The starting design is a 63-residue minibinder that lies against a largely helical face of its target, an antibiotic biosynthesis monooxygenase from Nakamurella. Every structure and outcome here is computed, and none comes from a binding measurement.

Target sequence: MFVLVAHFRVQGSDSVQIPPEAVEPLALLAASPDCLRLHFAHSTESAERFVLVAEFESAASYRRALAPWPIRMTVIPWLSTAEPQNTEVSEVLFAALDGTVVVSEPTVPEPGR

Starting binder sequence: QDYSEEEIRRARNYIAFLYDLDGLPDENGEPTEEDVEALLYLLKNPGSYRDFYEYLYEKYYNR

Here is the predicted structure of the unmutated complex.
């Protein structure tokens, strides 16, 4: 399982509502059959900060989810507004849901090898 | 051409996403200055992200 985490800063926002520019991208990504689960959340500590957390079965599923033309034209431009230093795709090694734990062995080669 | 730091940053982020998704092109994955300039130019001159995809296709696949 892989997780995309993207951090957004909406300057001047004092609203906890979904930013207008995120509405269509979120709907399109959430509708992808390769997107297993998606959360878009507002920071409890800063009115300007939001986070996207999206889950995919594999690296291939992540690439398929972002490959369709509507996604490339709408979702990827929106993702490009995220803060790059804290935005990346990661392999899930430990997952729990309602007390059920799944521990996974790494499938991604070590960086720099 | 005069581009703001924010415009350049967003262009670099967009291209980095595309390089990752499409397996383009190189060992370090950093957006090239040529590709960044091409995107910035197309966005300011009545182009679109579609025109940039065509630019990348010509550059990396249809040599």
């Amino acid at each position: 399982m892989f997780v995309l985490v993207a951090h957004f800063r909406v300057q001047g926002s004092d609203s906890v509502q979904i930013p207008p520019e995120a509405v269509e991208p979120l709907a399109l990504l959430a509708a992808s059959p390769d997107c297993l689960r998606l959360h878009f959340a507002h920071s409890t500590e800063s009115a300007e900060r939001f986070v996207l957390v999206a889950e995919f079965e594999s690296a291939a599923s992540y690439r398929r989810a972002l490959a369709p033309w509507p996604i490339r034209m709408t979702v990827i431009p929106w993702l490009s507004t995220a803060e790059p230093q804290n935005t990346e795709v990661s392999e899930v090694l430990f997952a729990a849901l309602d007390g059920t734990v799944v521990v996974s062995e790494p499938t991604v080669p070590e960086p720099g090898r | 051409q005069d581009y703001s730091e924010e415009e350049i940053r967003r262009a670099r982020n967009y291209i980095a996403f595309l390089y990752d998704l499409d397996g383009l092109p190189d060992e370090n994955g950093e957006p090239t200055e040529e590709d960044v300039e091409a995107l910035l130019y197309l966005l300011k001159n009545p182009g679109s992200y579609r025109d940039f995809y065509e630019y990348l296709y010509e550059k990396y696949y249809n040599r």

The binder's first helix makes most of the contacts. Its Y14, F17, L18 and L21 gather around the target's I76, N13 hydrogen-bonds to the backbone of target S80, and D20 and D22 form salt bridges with target R63 and R72. From the third helix, Y49, R50 and Y53 cover the target's W69, R72, M73 and P77. Each variant is built on the best design so far, called the template, and compared with it.

## Variant 1: F17A+Y53F

Binder F17 rests on the target's I76, L79 and S80, and Y53 on its W69 and R72. The model suggests that F17A+Y53F leaves affinity lower than before. No reliable pose emerges. Losing a ring from the hydrophobic center is a plausible cause, although the missing hydroxyl at 53 could also matter.

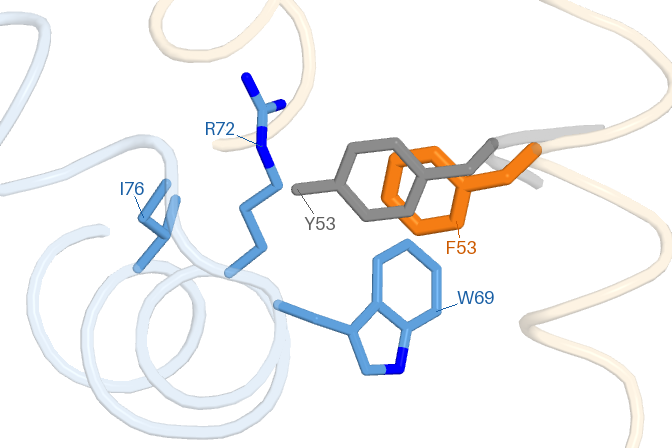
Y53F laid onto the template's pose near target W69, R72 and I76, with the old side chain gray, the new one orange and target residues blue. The close-ups each come from a single predicted structure, whose polar contacts are dashed; only those that persist from model to model count as bonds in the text.

## Variant 2: F17Y+L56Y

Here F17, with the same neighbors, changes alongside L56, which has no lasting target contact. For binding, F17Y+L56Y is predicted to be beneficial, and it becomes the template.

Y17 lies against the target's L66, I76 and L79, while Y56 stays off the interface. Binder Y14 gains a hydrogen bond to the backbone of target R72 but stops packing against S80, and binder L18 and L21 leave I76. The helix may be settling differently, though neither substitution can be credited alone.

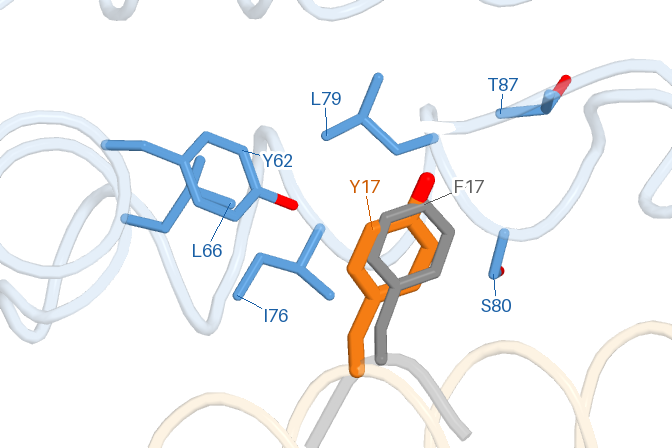
F17Y among target L66, I76, L79 and S80.

## Variant 3: L21Q

Binder L21 touches the target's R63 and L66. Against the template, L21Q loses heavily on predicted affinity, and the model cannot place it with confidence. Glutamine is similar in size but polar, so the patch around L66 probably needs a hydrocarbon partner.

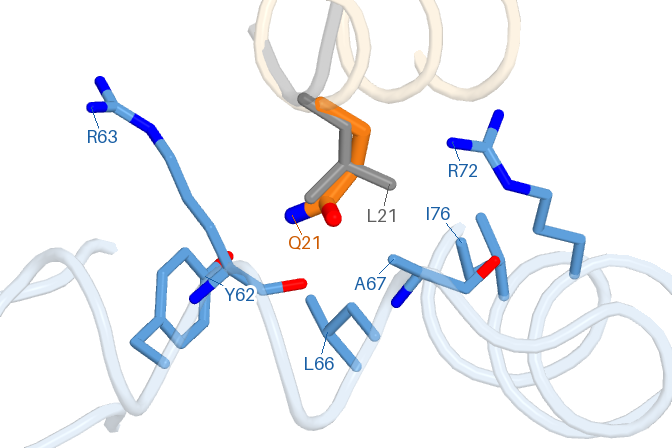
L21Q laid onto the template's pose near target R63 and L66.

## Variant 4: Y14W+L21E

Besides L21, this variant alters Y14, which bonds to the target's R72 backbone and covers I76 and P77. The pair greatly worsens modelled binding and yields no dependable pose. A charge at 21 fits the suspected problem with polarity there, but tryptophan also adds bulk and removes the hydroxyl at 14.

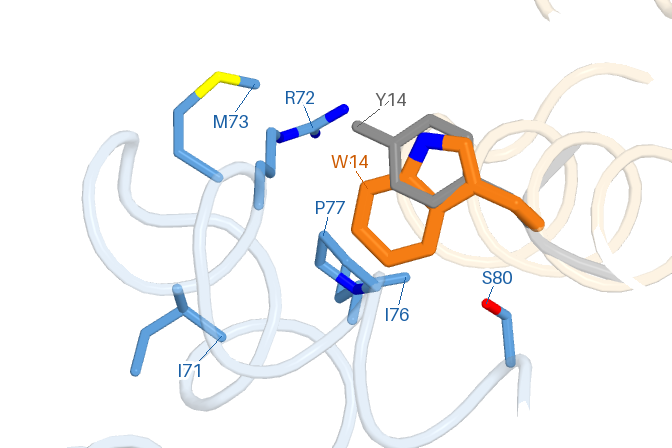
Y14W laid onto the template's pose near target R72, I76 and P77.

## Variant 5: R10I

Binder R10 leans on the target's T81. Judged against the template, the R10I variant's predicted hold is firmer, so it is carried forward.

I10 touches both S80 and T81. Binder R9 gains a hydrogen bond to the T81 backbone, and the backbone of Y14 gains one to S80. A compact hydrophobic side chain may let the helix sit more snugly than a long, charged one does.

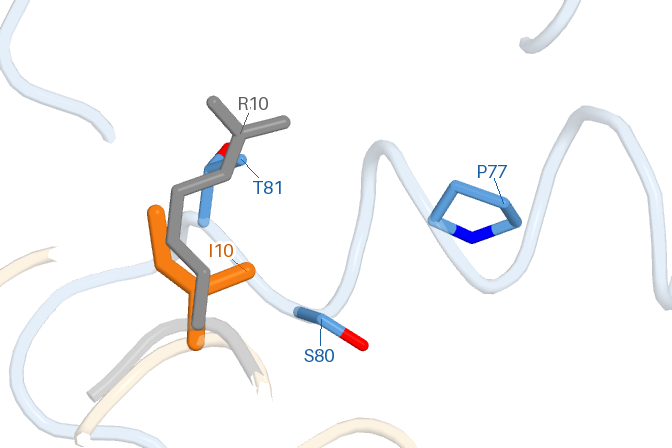
R10I beside target P77, S80 and T81.

## Variant 6: D20Q+L21I

Binder D20 pairs with the target's R63, and L21 now contacts R63, L66 and R72. The predicted effect of D20Q+L21I on binding is favorable, making it the new template.

Q20 packs against and hydrogen-bonds to target Y62, while its backbone bonds to R63. I21 meets L66 and A67, and binder Y17 loses contact with L66. E27, in a binder loop, takes over the salt bridge to R63. The pair probably benefits from engaging Y62 while R63 keeps an acidic partner.

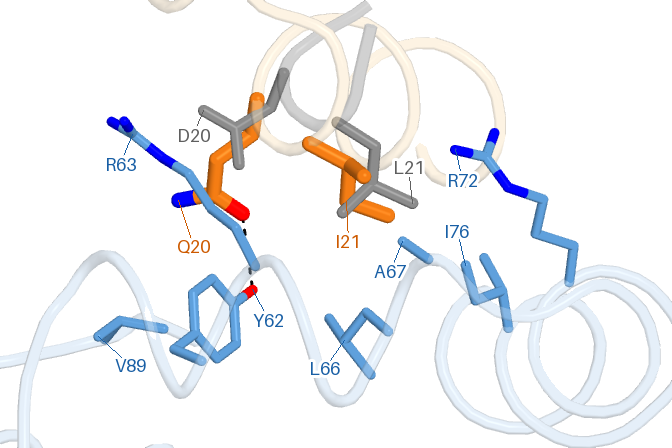
D20Q and L21I near target Y62, R63, L66 and A67.

## Variant 7: R9F

In this template, binder R9 hydrogen-bonds to the target's A82 backbone and lies against P84. The model suggests that R9F lowers affinity. F9 retains the P84 contact, but its ring cannot donate a hydrogen bond, which likely explains the loss. The distant bridge from binder E27 to target R63 also disappears.

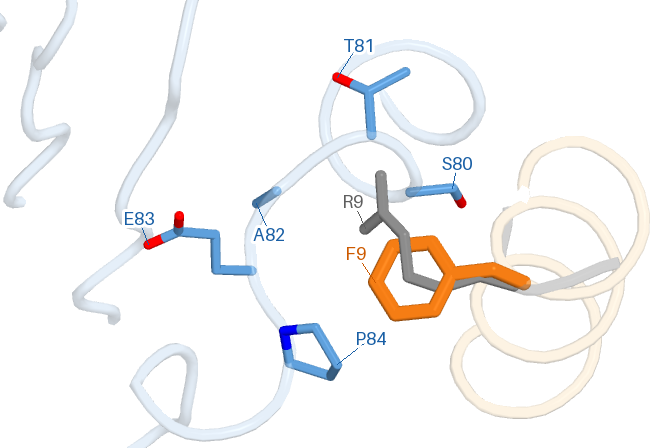
R9F beside target A82 and P84.

## Variant 8: R9F+G47R

The same substitution at R9, the partner of target A82 and P84, is combined with one at G47, a binder loop residue with no persistent target contact. For binding, R9F+G47R is predicted to be detrimental. F9 again touches only P84, and R47 finds no steady partner. The E27 bridge survives this time, which points to the missing A82 bond as the shared cost.

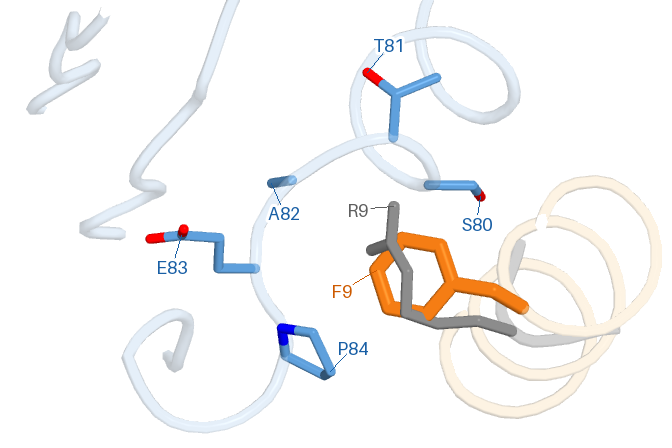
R9F near target T81, A82 and P84.

## Variant 9: D22S+Y49F

Binder D22 forms a salt bridge with the target's R72, and Y49 covers M73 and P77. Against the template, D22S+Y49F loses badly on predicted affinity, and its placement is uncertain. Serine cannot balance the arginine's charge, a likely cost, though the loss of the Y49 hydroxyl is not tested separately.

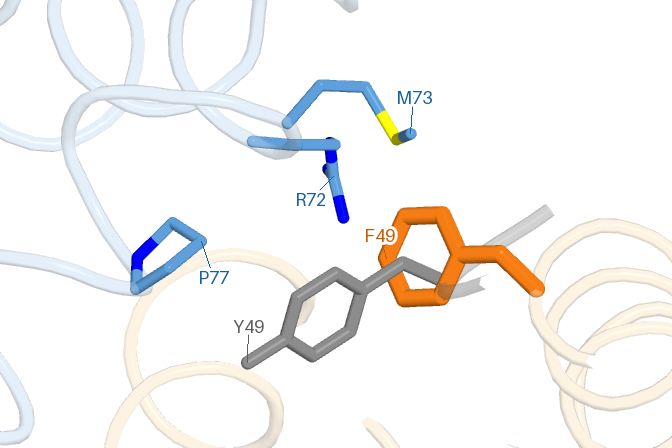
Y49F laid onto the template's pose near target R72, M73 and P77.

## Variant 10: L18E+E27S

Consider L18E+E27S, which alters a binder leucine that only grazes target R72 and the glutamate paired with target R63. It sharply worsens modelled binding, leaving no convincing pose. Serine gives up the salt bridge, and glutamate at 18 brings charge near the hydrophobic center. Either could be responsible.

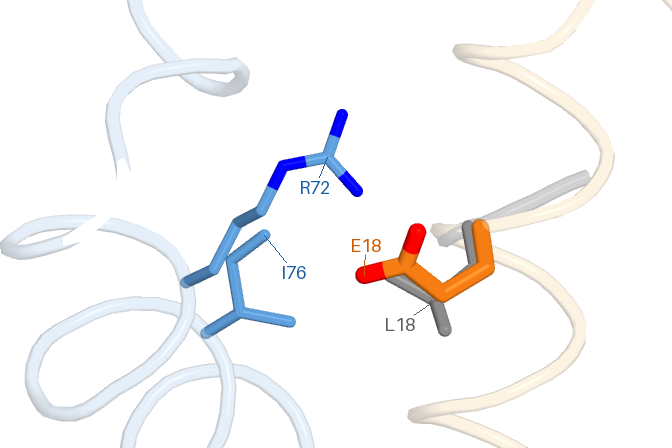
L18E laid onto the template's pose near target R72 and I76.

## Variant 11: I21L+E27D

Binder I21 sits against the target's L66 and A67, while E27 reaches R63. Judged against the template, the I21L+E27D variant's predicted hold is looser.

L21 trades A67 for R63, D27 makes no stable contact, and the backbone of binder Q20 loses its bond to R63. Aspartate may be one carbon too short for the bridge, although the shifted packing at 21 could contribute.

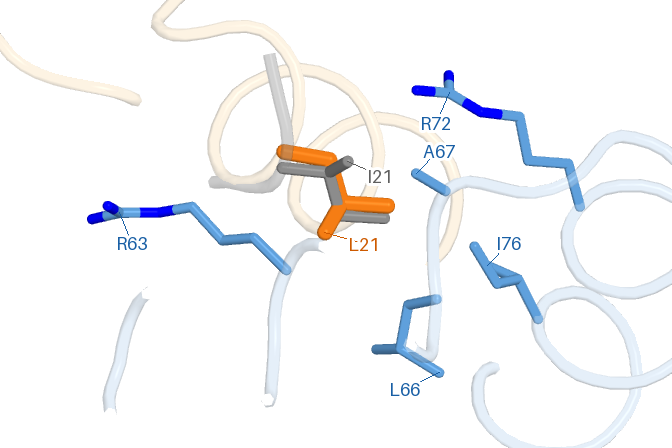
I21L among target R63, L66 and A67.

## Variant 12: N13G

Binder N13 nestles against the target's S80 and hydrogen-bonds to its backbone. The predicted effect of N13G on binding is strongly unfavorable, with no trustworthy pose. Glycine removes the side chain and tends to destabilize helices, so both the contact and its support may suffer.

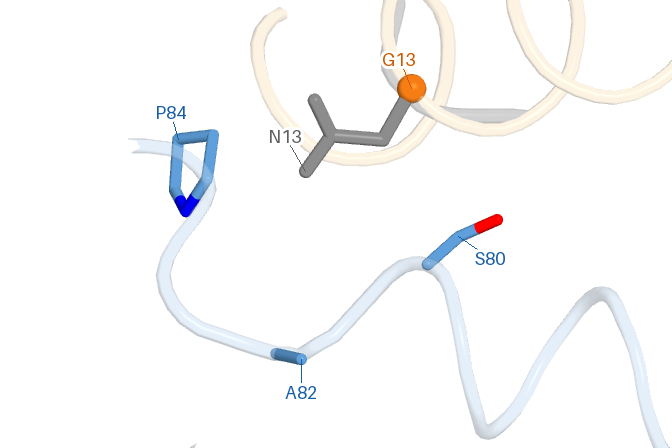
N13G laid onto the template's pose near target S80, A82 and P84.

## Variant 13: N13K+Y17N

This variant changes N13, the partner of target S80, together with Y17, which rests on target I76 and L79. The model suggests that N13K+Y17N leaves affinity far lower, and it settles on no clear pose. Lysine may be too long to reproduce the asparagine's bond, while a small polar residue at 17 probably covers the hydrophobic patch poorly.

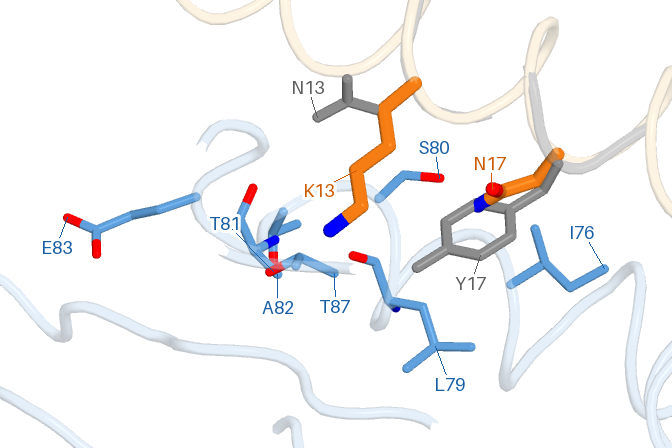
N13K and Y17N laid onto the template's pose near target I76, L79 and S80.

## Variant 14: Q20R+I21D

Binder Q20 engages the target's Y62 and R63, and I21 its L66 and A67. For binding, Q20R+I21D is predicted to be highly detrimental, and no reliable complex emerges. Aspartate fits the pattern of polar residues faring poorly at 21, and arginine at 20 may also repel target R63.

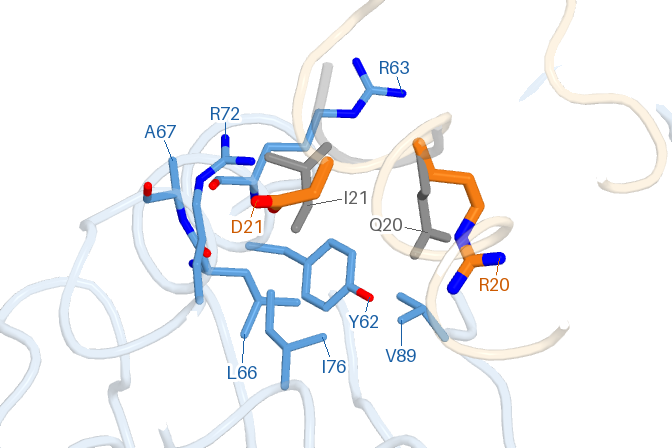
Q20R and I21D laid onto the template's pose near target Y62, R63, L66 and A67.

## Variant 15: Y17I+Q20W

Binder Y17 covers the target's I76 and L79, while Q20 bonds to Y62 and R63. Against the template, Y17I+Q20W loses on predicted affinity.

I17 keeps I76 but swaps L79 for T87. W20 lies against Y62 and V89 and keeps the backbone bond to R63, but makes no hydrogen bond to Y62. Binder Y14 regains packing against target S80, while R9 leaves P84 and E27 leaves R63. The new packing apparently fails to repay these losses.

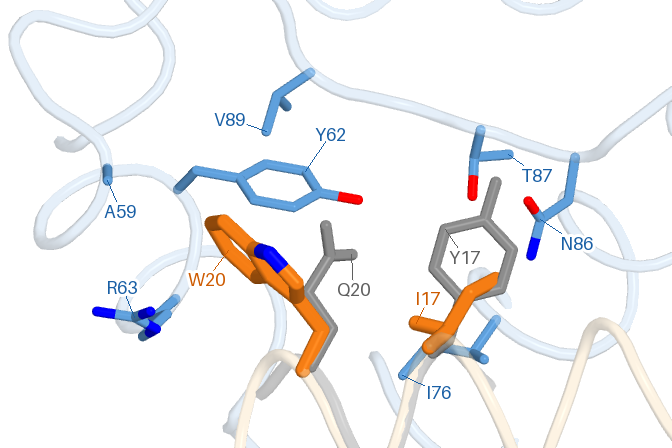
Y17I and Q20W near target Y62, I76, T87 and V89.

## Variant 16: N13E+D22N

Consider N13E+D22N, which replaces the binder's partners for the target's S80 backbone and R72. It greatly weakens modelled binding and gives no credible pose. A charged glutamate cannot donate a hydrogen bond as asparagine can, and asparagine at 22 cannot form a salt bridge, so both may contribute.

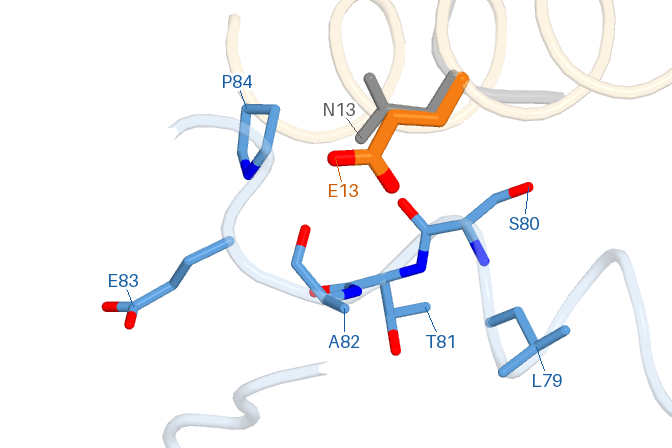
N13E laid onto the template's pose near target L79, S80 and T81.

## The best design

Variant 6 is the best overall. It carries R10I, F17Y, D20Q, L21I and L56Y, has a confidently modelled interface, and is predicted to bind far better than the starting design.

Final binder sequence: QDYSEEEIRIARNYIAYLYQIDGLPDENGEPTEEDVEALLYLLKNPGSYRDFYEYYYEKYYNR

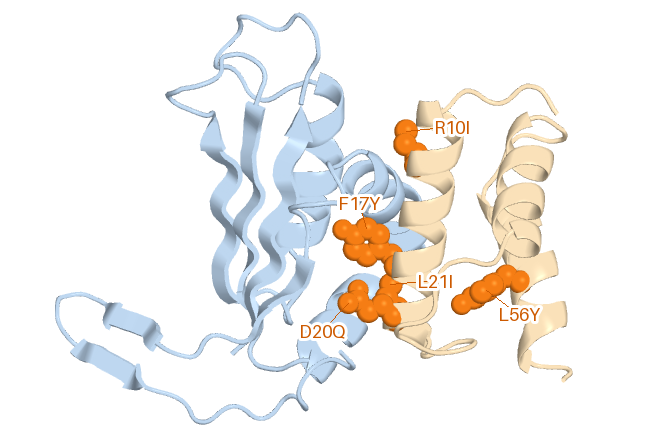
The final complex, with the target pale blue, the binder pale orange and side chains that differ from the start shown as orange spheres.

## What this target wants

The predictions favor a hydrophobic core along the binder's first helix: isoleucine at 10 against target S80 and T81, aromatic rings at 14 and 17 around I76, and an aliphatic residue at 21 against L66. Binder Y49, R50 and Y53 extend the interface over target W69 to P77, though none is tested alone.

Around that core, the predictions favor specific polar partners: arginine at 9 and asparagine at 13 for the target's backbone, glutamine at 20 for Y62, and acids at 22 and 27 for R72 and R63, with glutamate's reach apparently useful at 27.

The clearest things to avoid are a polar residue at 21, glycine at 13 and phenylalanine at 9. Losing the ring at 17 or either acid also looks costly, but that evidence comes only from paired substitutions.